Mutational analysis of a nanobody designed against ribosomal protein S14

The target was ribosomal protein S14 from Burkholderiaceae, with the sequence: MNIRVLERLSDSTLALSWHDPTSFNYSEQVWSLCTARKRGTCALSGQAIRRGQPVYRPRRVGSSVPLNSGAMILALALTPCEEEAAVASD

The starting binder was a nanobody with the sequence: QVQLQESGGGLVQAGGSLRLSCAASGRTDGINSMGWFRQAPGTEREFVAAIDWRYGPPYYADSVKGRFTISIDKAKNTVYLQMNSLKPEDTAVYYCAAYDYSGPGNYKEYWGQGTQVTVSS

The predicted pose of the binder on its target:
Amino acid sequence: MNIRVLERLSDSTLALSWHDPTSFNYSEQVWSLCTARKRGTCALSGQAIRRGQPVYRPRRVGSSVPLNSGAMILALALTPCEEEAAVASD
Amino acid sequence: QVQLQESGGGLVQAGGSLRLSCAASGRTDGINSMGWFRQAPGTEREFVAAIDWRYGPPYYADSVKGRFTISIDKAKNTVYLQMNSLKPEDTAVYYCAAYDYSGPGNYKEYWGQGTQVTVSS
């Protein structure tokens, strides 16, 4: 599983790529900030998600329901680590 | 590896205020965010507030927005929760949490022991 933030579109939306080598891919997918309505597991960090926590979820666009529509990512897990930001220039 | 010590809980009348503190010690250089959860008897632990240690802004549960403020003091490795306009519904054990996103694929949660907040009507 490989997830990469591509672009922050607004304070509450972002674009990311979702690559699952065993099933499906989204080269660019919009995710929206909301509150977790149920328990789960962060798709990025593997940490437990509890009700009320700020999470991103795939946005539905039109009649299309994403295959990963049940996925959640903790908003705080998407904060770029200082290591990645600092070494981006190689 | 990380120890969290909460303080500032107690008994307060509705409409009153309390300030909770949570000091982090140990190997704190990997912590990327800290926050507060609460649990009333017979309920699941619920999110209250969290703050990104590096980038802000803070996040709040809908039930506390406008009344609670989370802040940090990096020099003391301490997170605070200022709780104003307290209601009986805010009665719970409040837990400090820290999240470590350091090392290859290493995500860990650390929890404090909890501090009781009781709001009387």

Residues were numbered sequentially along each chain, rather than by an antibody scheme. The site combined a helical patch at target A75–A77 with nearby strands and loops. Initially, binder S33 and Y59 lay against target L76, framework F47 covered target G52–P54, and in CDR3, Y107 met target Q47 while E109 formed a salt bridge with target R50. All structures and binding outcomes described here were predicted by a model rather than measured. Each variant was compared with its parent, the best design up to that point.

The first variant, D29->F/D52->R/P58->T, was predicted to be neutral and was not kept. In CDR2, R52 exchanged the aspartate's contact with target T79 for packing on target L76 and a salt bridge to target E83, without evident net benefit. Positions 29 and 58 made no stable contact before or after.

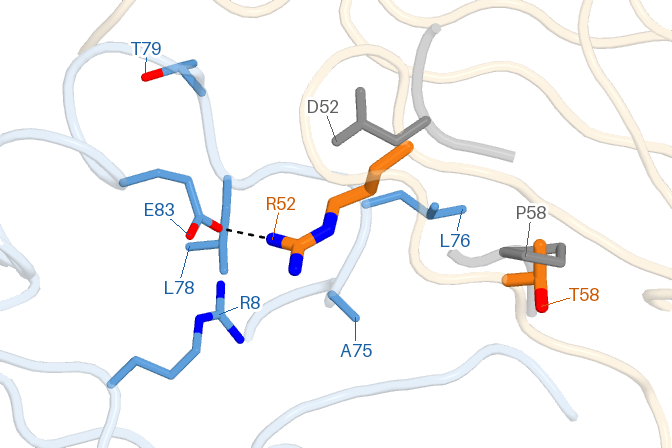
D52->R and P58->T near target L76, T79 and E83, with old side chains in gray, new ones in orange and target residues in blue. Here and below, any dashes link polar atoms that lie close in one sampled model; only those that persist from model to model count as bonds in the text.

Y99->D/Y101->W/Y107->I was inferior by the score. Of these CDR3 tyrosines, Y101 had rested on target C81 and Y107 on target Q47, while Y99 only grazed the surface. The variant could not be docked reliably, so its contacts offered no explanation.

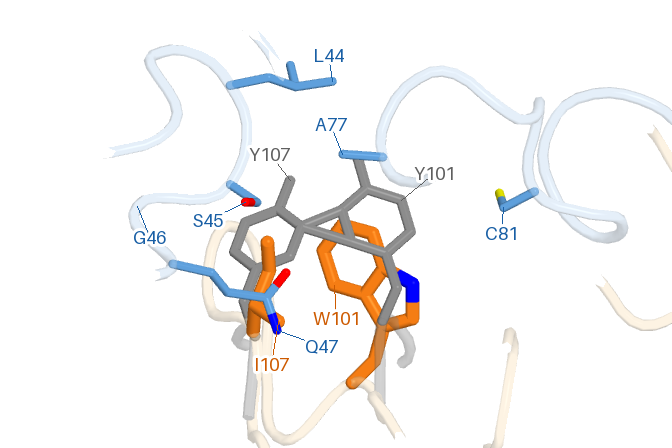
Y101->W and Y107->I laid onto the parent's pose, near target Q47 and C81.

Y59->R/Y101->W/Y107->F was predicted to be deleterious. Again the binding mode was uncertain. Y59 had covered target P54, A75 and L76, a nonpolar patch that may suit arginine poorly, although either CDR3 mutation could also have been responsible.

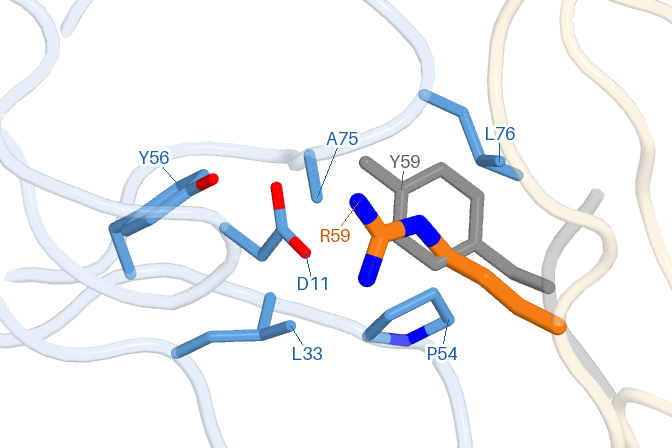
Y59->R beside target P54, A75 and L76.

The CDR3 pair K108->R/E109->D was inferior by the score. Both charges were preserved, yet no dependable pose emerged. K108 had made no lasting contact, whereas shortening E109 might have strained its salt bridge to target R50.

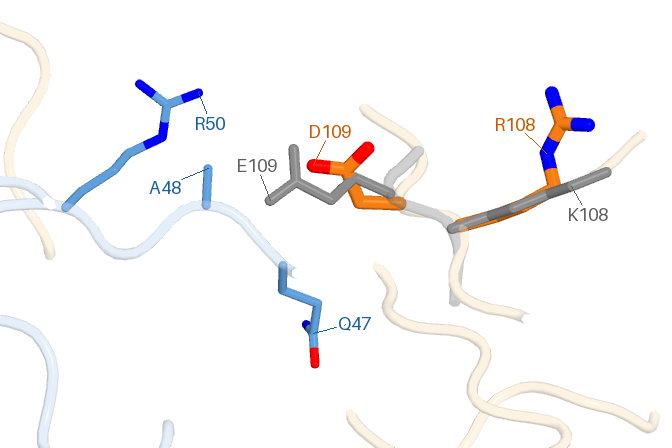
K108->R and E109->D near target Q47 and R50.

D52->L/Y101->V/S102->R was predicted to be beneficial and became the parent. L52 packed on target L76 instead of T79, V101 on target A77 instead of C81, and position 102 remained unengaged. The binder shifted, losing the salt bridge to target R50 but letting its CDR1 residues N32 and S33 hydrogen-bond to the backbone of target L76. Compact nonpolar side chains may have allowed a closer approach to the helix, though no mutation could be credited individually.

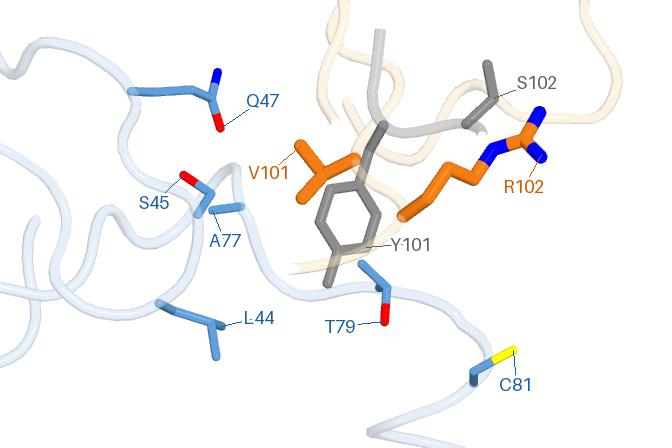
Y101->V and S102->R near target A77, T79 and C81.

P57->Y/G105->H was superior by the score and was carried forward. In CDR2, the proline had touched target D11, whereas Y57 packed on target R8, an arrangement favored by the affinity of aromatic rings for guanidinium groups. H105 in CDR3 retained the glycine's backbone hydrogen bond with target S45. Binder L52 also gained contact with target L78, while binder E44 lost a salt bridge to target R39.

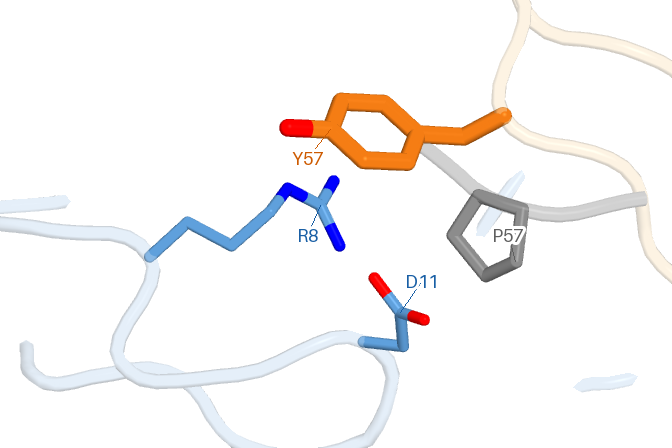
P57->Y beside target R8 and D11.

S33->N/Y99->R/R102->Y was predicted to be deleterious. The pose moved, and N33 still touched target L76 but lacked the serine's hydrogen bond, while binder N32 lost its backbone bonds too. R99 abandoned target L76 to hydrogen-bond with target Q47 and A48, which brought it near the like charge of target R50. Position 102 stayed out of contact. The new bonds apparently did not repay the loosened hold on the helix.

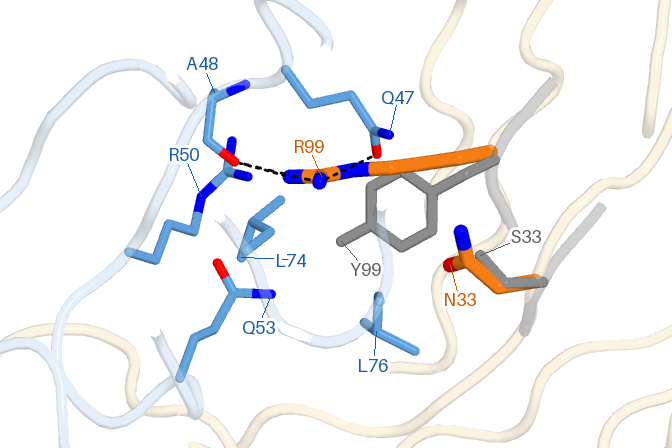
S33->N and Y99->R near target Q47, R50 and L76, with the parent laid onto the variant's pose.

Y59->M/Y107->S was far inferior by the score. Y59 had spanned target L33, P54 and A75 and hydrogen-bonded to target Y56, but methionine, lacking both ring and hydroxyl, reached only target L76. S107 kept contact with target Q47 but not G46. Binder Y57 and H105 also lost their contacts, suggesting that the disturbance spread across the interface.

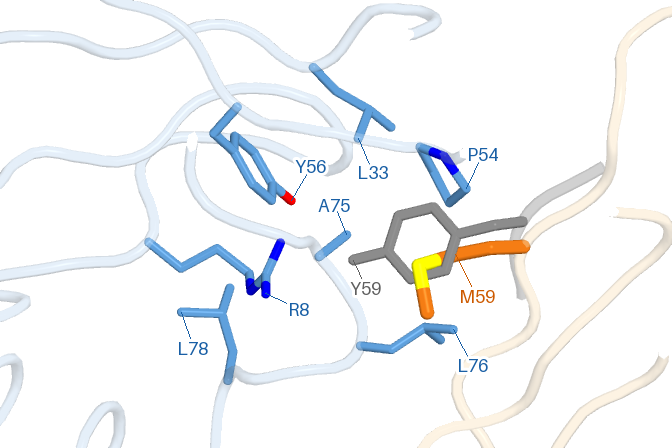
Y59->M among target L33, P54, Y56, A75 and L76.

The single reversion V101->Y was predicted to be deleterious. The tyrosine hydrogen-bonded to the backbone of target L44 and packed on target S45 and T79, but gave up the valine's contact with target A77. A close fit against this small helical residue therefore seemed to matter more than reaching additional partners.

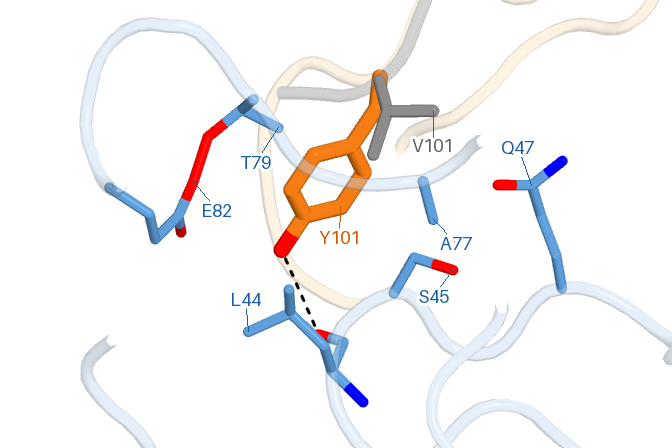
V101->Y near target L44, S45, A77 and T79.

N32->D/Y57->L/R102->K was inferior by the score. N32 had hydrogen-bonded to the backbone of target L76 and L78, whereas D32 only brushed target T79 and P80, plausibly because a carboxylate cannot donate to backbone carbonyls. L57 did not retain the contact with target R8, and K102, like the arginine, had no stable partner.

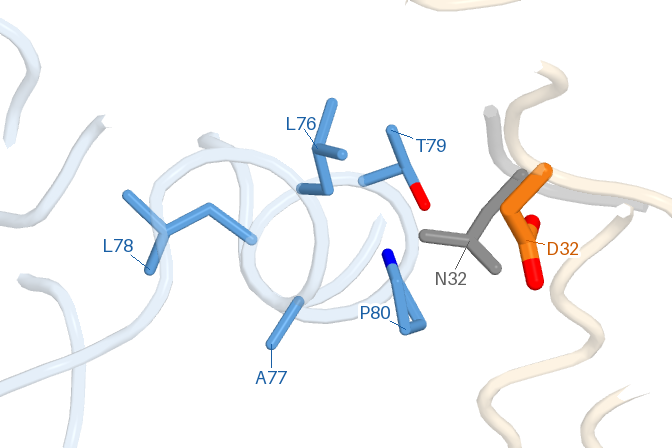
N32->D beside target L76, L78, T79 and P80.

P104->Y, made alone in CDR3, was superior by the score and gave the next parent. The proline had scarcely reached target L44 and S45, but the tyrosine packed on target A43, S45 and G46, and binder H105 gained contact with G46 as well. These small residues probably left an exposed surface that a flat ring could cover.

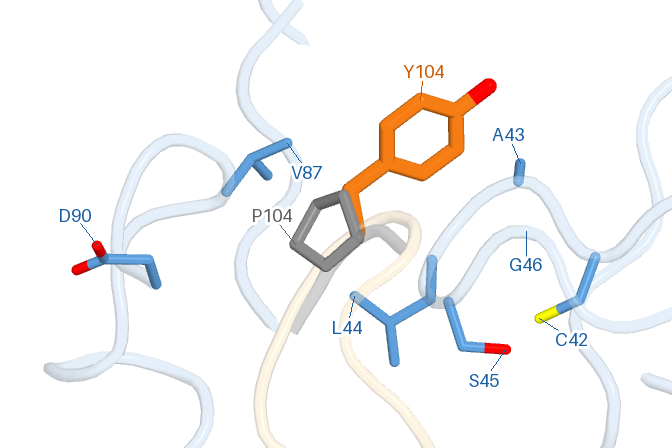
P104->Y beside target A43, L44, S45 and G46.

Y59->W/Y104->R was predicted to be strongly deleterious. W59 still packed on target L33, P54 and A75 but lacked the tyrosine's hydrogen bonds, which in this parent reached target R8 and Y56. R104 traded the packing on target A43, S45 and G46 for contact with target L44 and a bond to the backbone of target I3. Bulk alone appeared insufficient to replace these tyrosines.

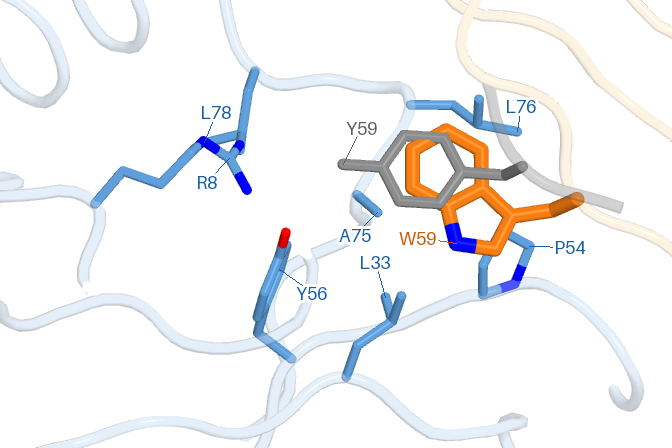
Y59->W among target R8, L33, P54, Y56 and A75.

By the score, S33->N/Y104->D was far inferior. The short, charged D104 made only marginal contact with target L44, leaving the tyrosine's patch uncovered. As in the earlier N33 variant, the binder shifted and positions 32 and 33 lost their hydrogen bonds to target L76, suggesting that asparagine fitted poorly at 33.

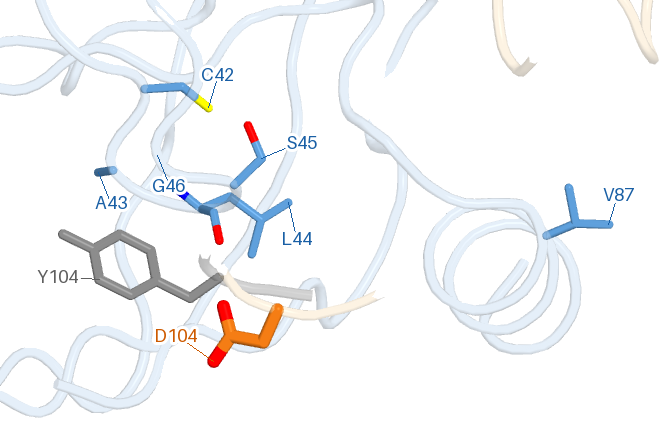
Y104->D near target A43, L44, S45 and G46.

Y57->N/V101->F was predicted to be highly deleterious. N57 lost target R8, while F101 left target A77 for L44 and S45, much as tyrosine had. Binder Y59, although unchanged, lost both hydrogen bonds, so its placement may have depended on the mutated positions.

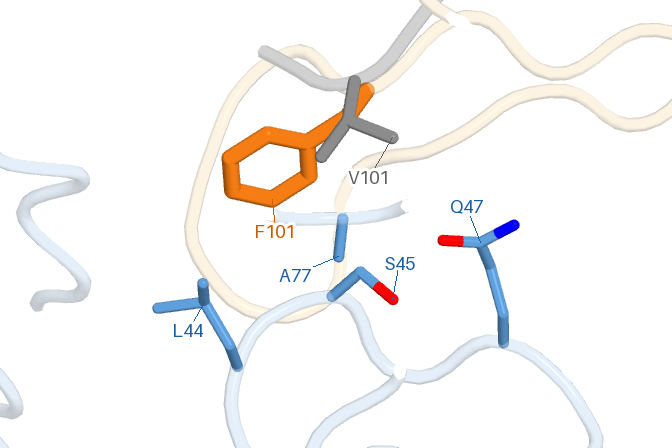
V101->F near target L44, S45 and A77.

Y57->R/Y59->V was markedly inferior by the score. R57 still packed on target R8, but now set two positive charges together, and V59 kept only target P54 from the tyrosine's broad footprint. New salt bridges from binder R57 and R54 to target E83 and E84, respectively, evidently did not compensate.

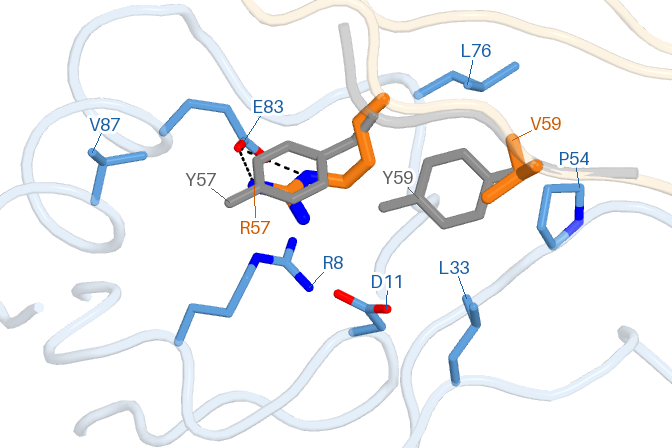
Y57->R and Y59->V near target R8, L33, P54 and E83.

The CDR2 variant W53->V/Y55->Q/P58->K was predicted to be beneficial and was retained. Q55 packed on target P80 as the tyrosine had, and positions 53 and 58 had no persistent contact in either design. The contacts thus did not explain the gain.

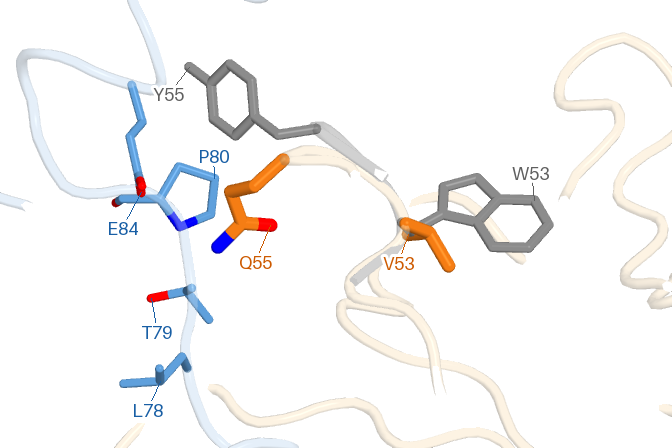
W53->V and Y55->Q near target L78, T79 and P80.

This last variant was the best overall and far superior to the start by the score, with a confidently predicted interface. It carried D52->L/W53->V/Y55->Q/P57->Y/P58->K/Y101->V/S102->R/P104->Y/G105->H, giving the sequence: QVQLQESGGGLVQAGGSLRLSCAASGRTDGINSMGWFRQAPGTEREFVAAILVRQGYKYYADSVKGRFTISIDKAKNTVYLQMNSLKPEDTAVYYCAAYDVRGYHNYKEYWGQGTQVTVSS

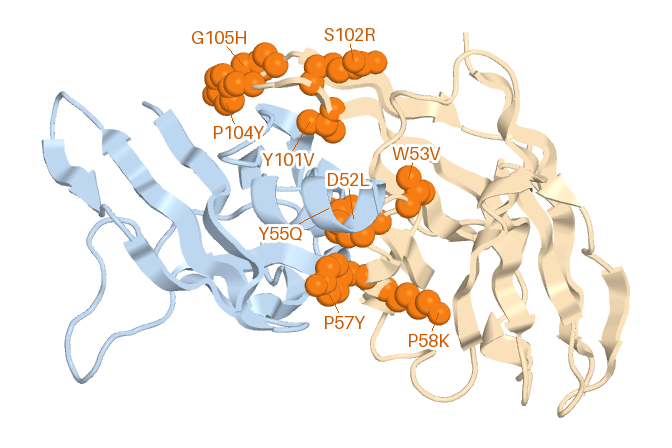
The final complex, with the target in pale blue, the binder in pale orange and side chains that differ from the start as orange spheres.

Taken together, the predictions favored a binder fitted closely around target L76–L78, with N32 and S33 hydrogen-bonding to the backbone, leucine at 52 and a compact valine at 101 against target A77. Around this center they favored tyrosines: at 59 to cover target L33, P54 and A75 and bond to target Y56, at 57 against target R8, and at 104 over target S45 and G46. Binder Y99 on target L76, Y107 on target Q47 and the backbone bond from position 105 to target S45 completed the main contacts. Only the preferences at 101 and 104 were tested singly, and the rest were inferred from combined mutations. The predictions disfavored aromatic bulk at 101, asparagine at 33, aspartate at 32, replacement of the interface tyrosines, and positive charges beside target R8 or R50. Added salt bridges at the edge of the site were not predicted to substitute for close packing and backbone hydrogen bonds.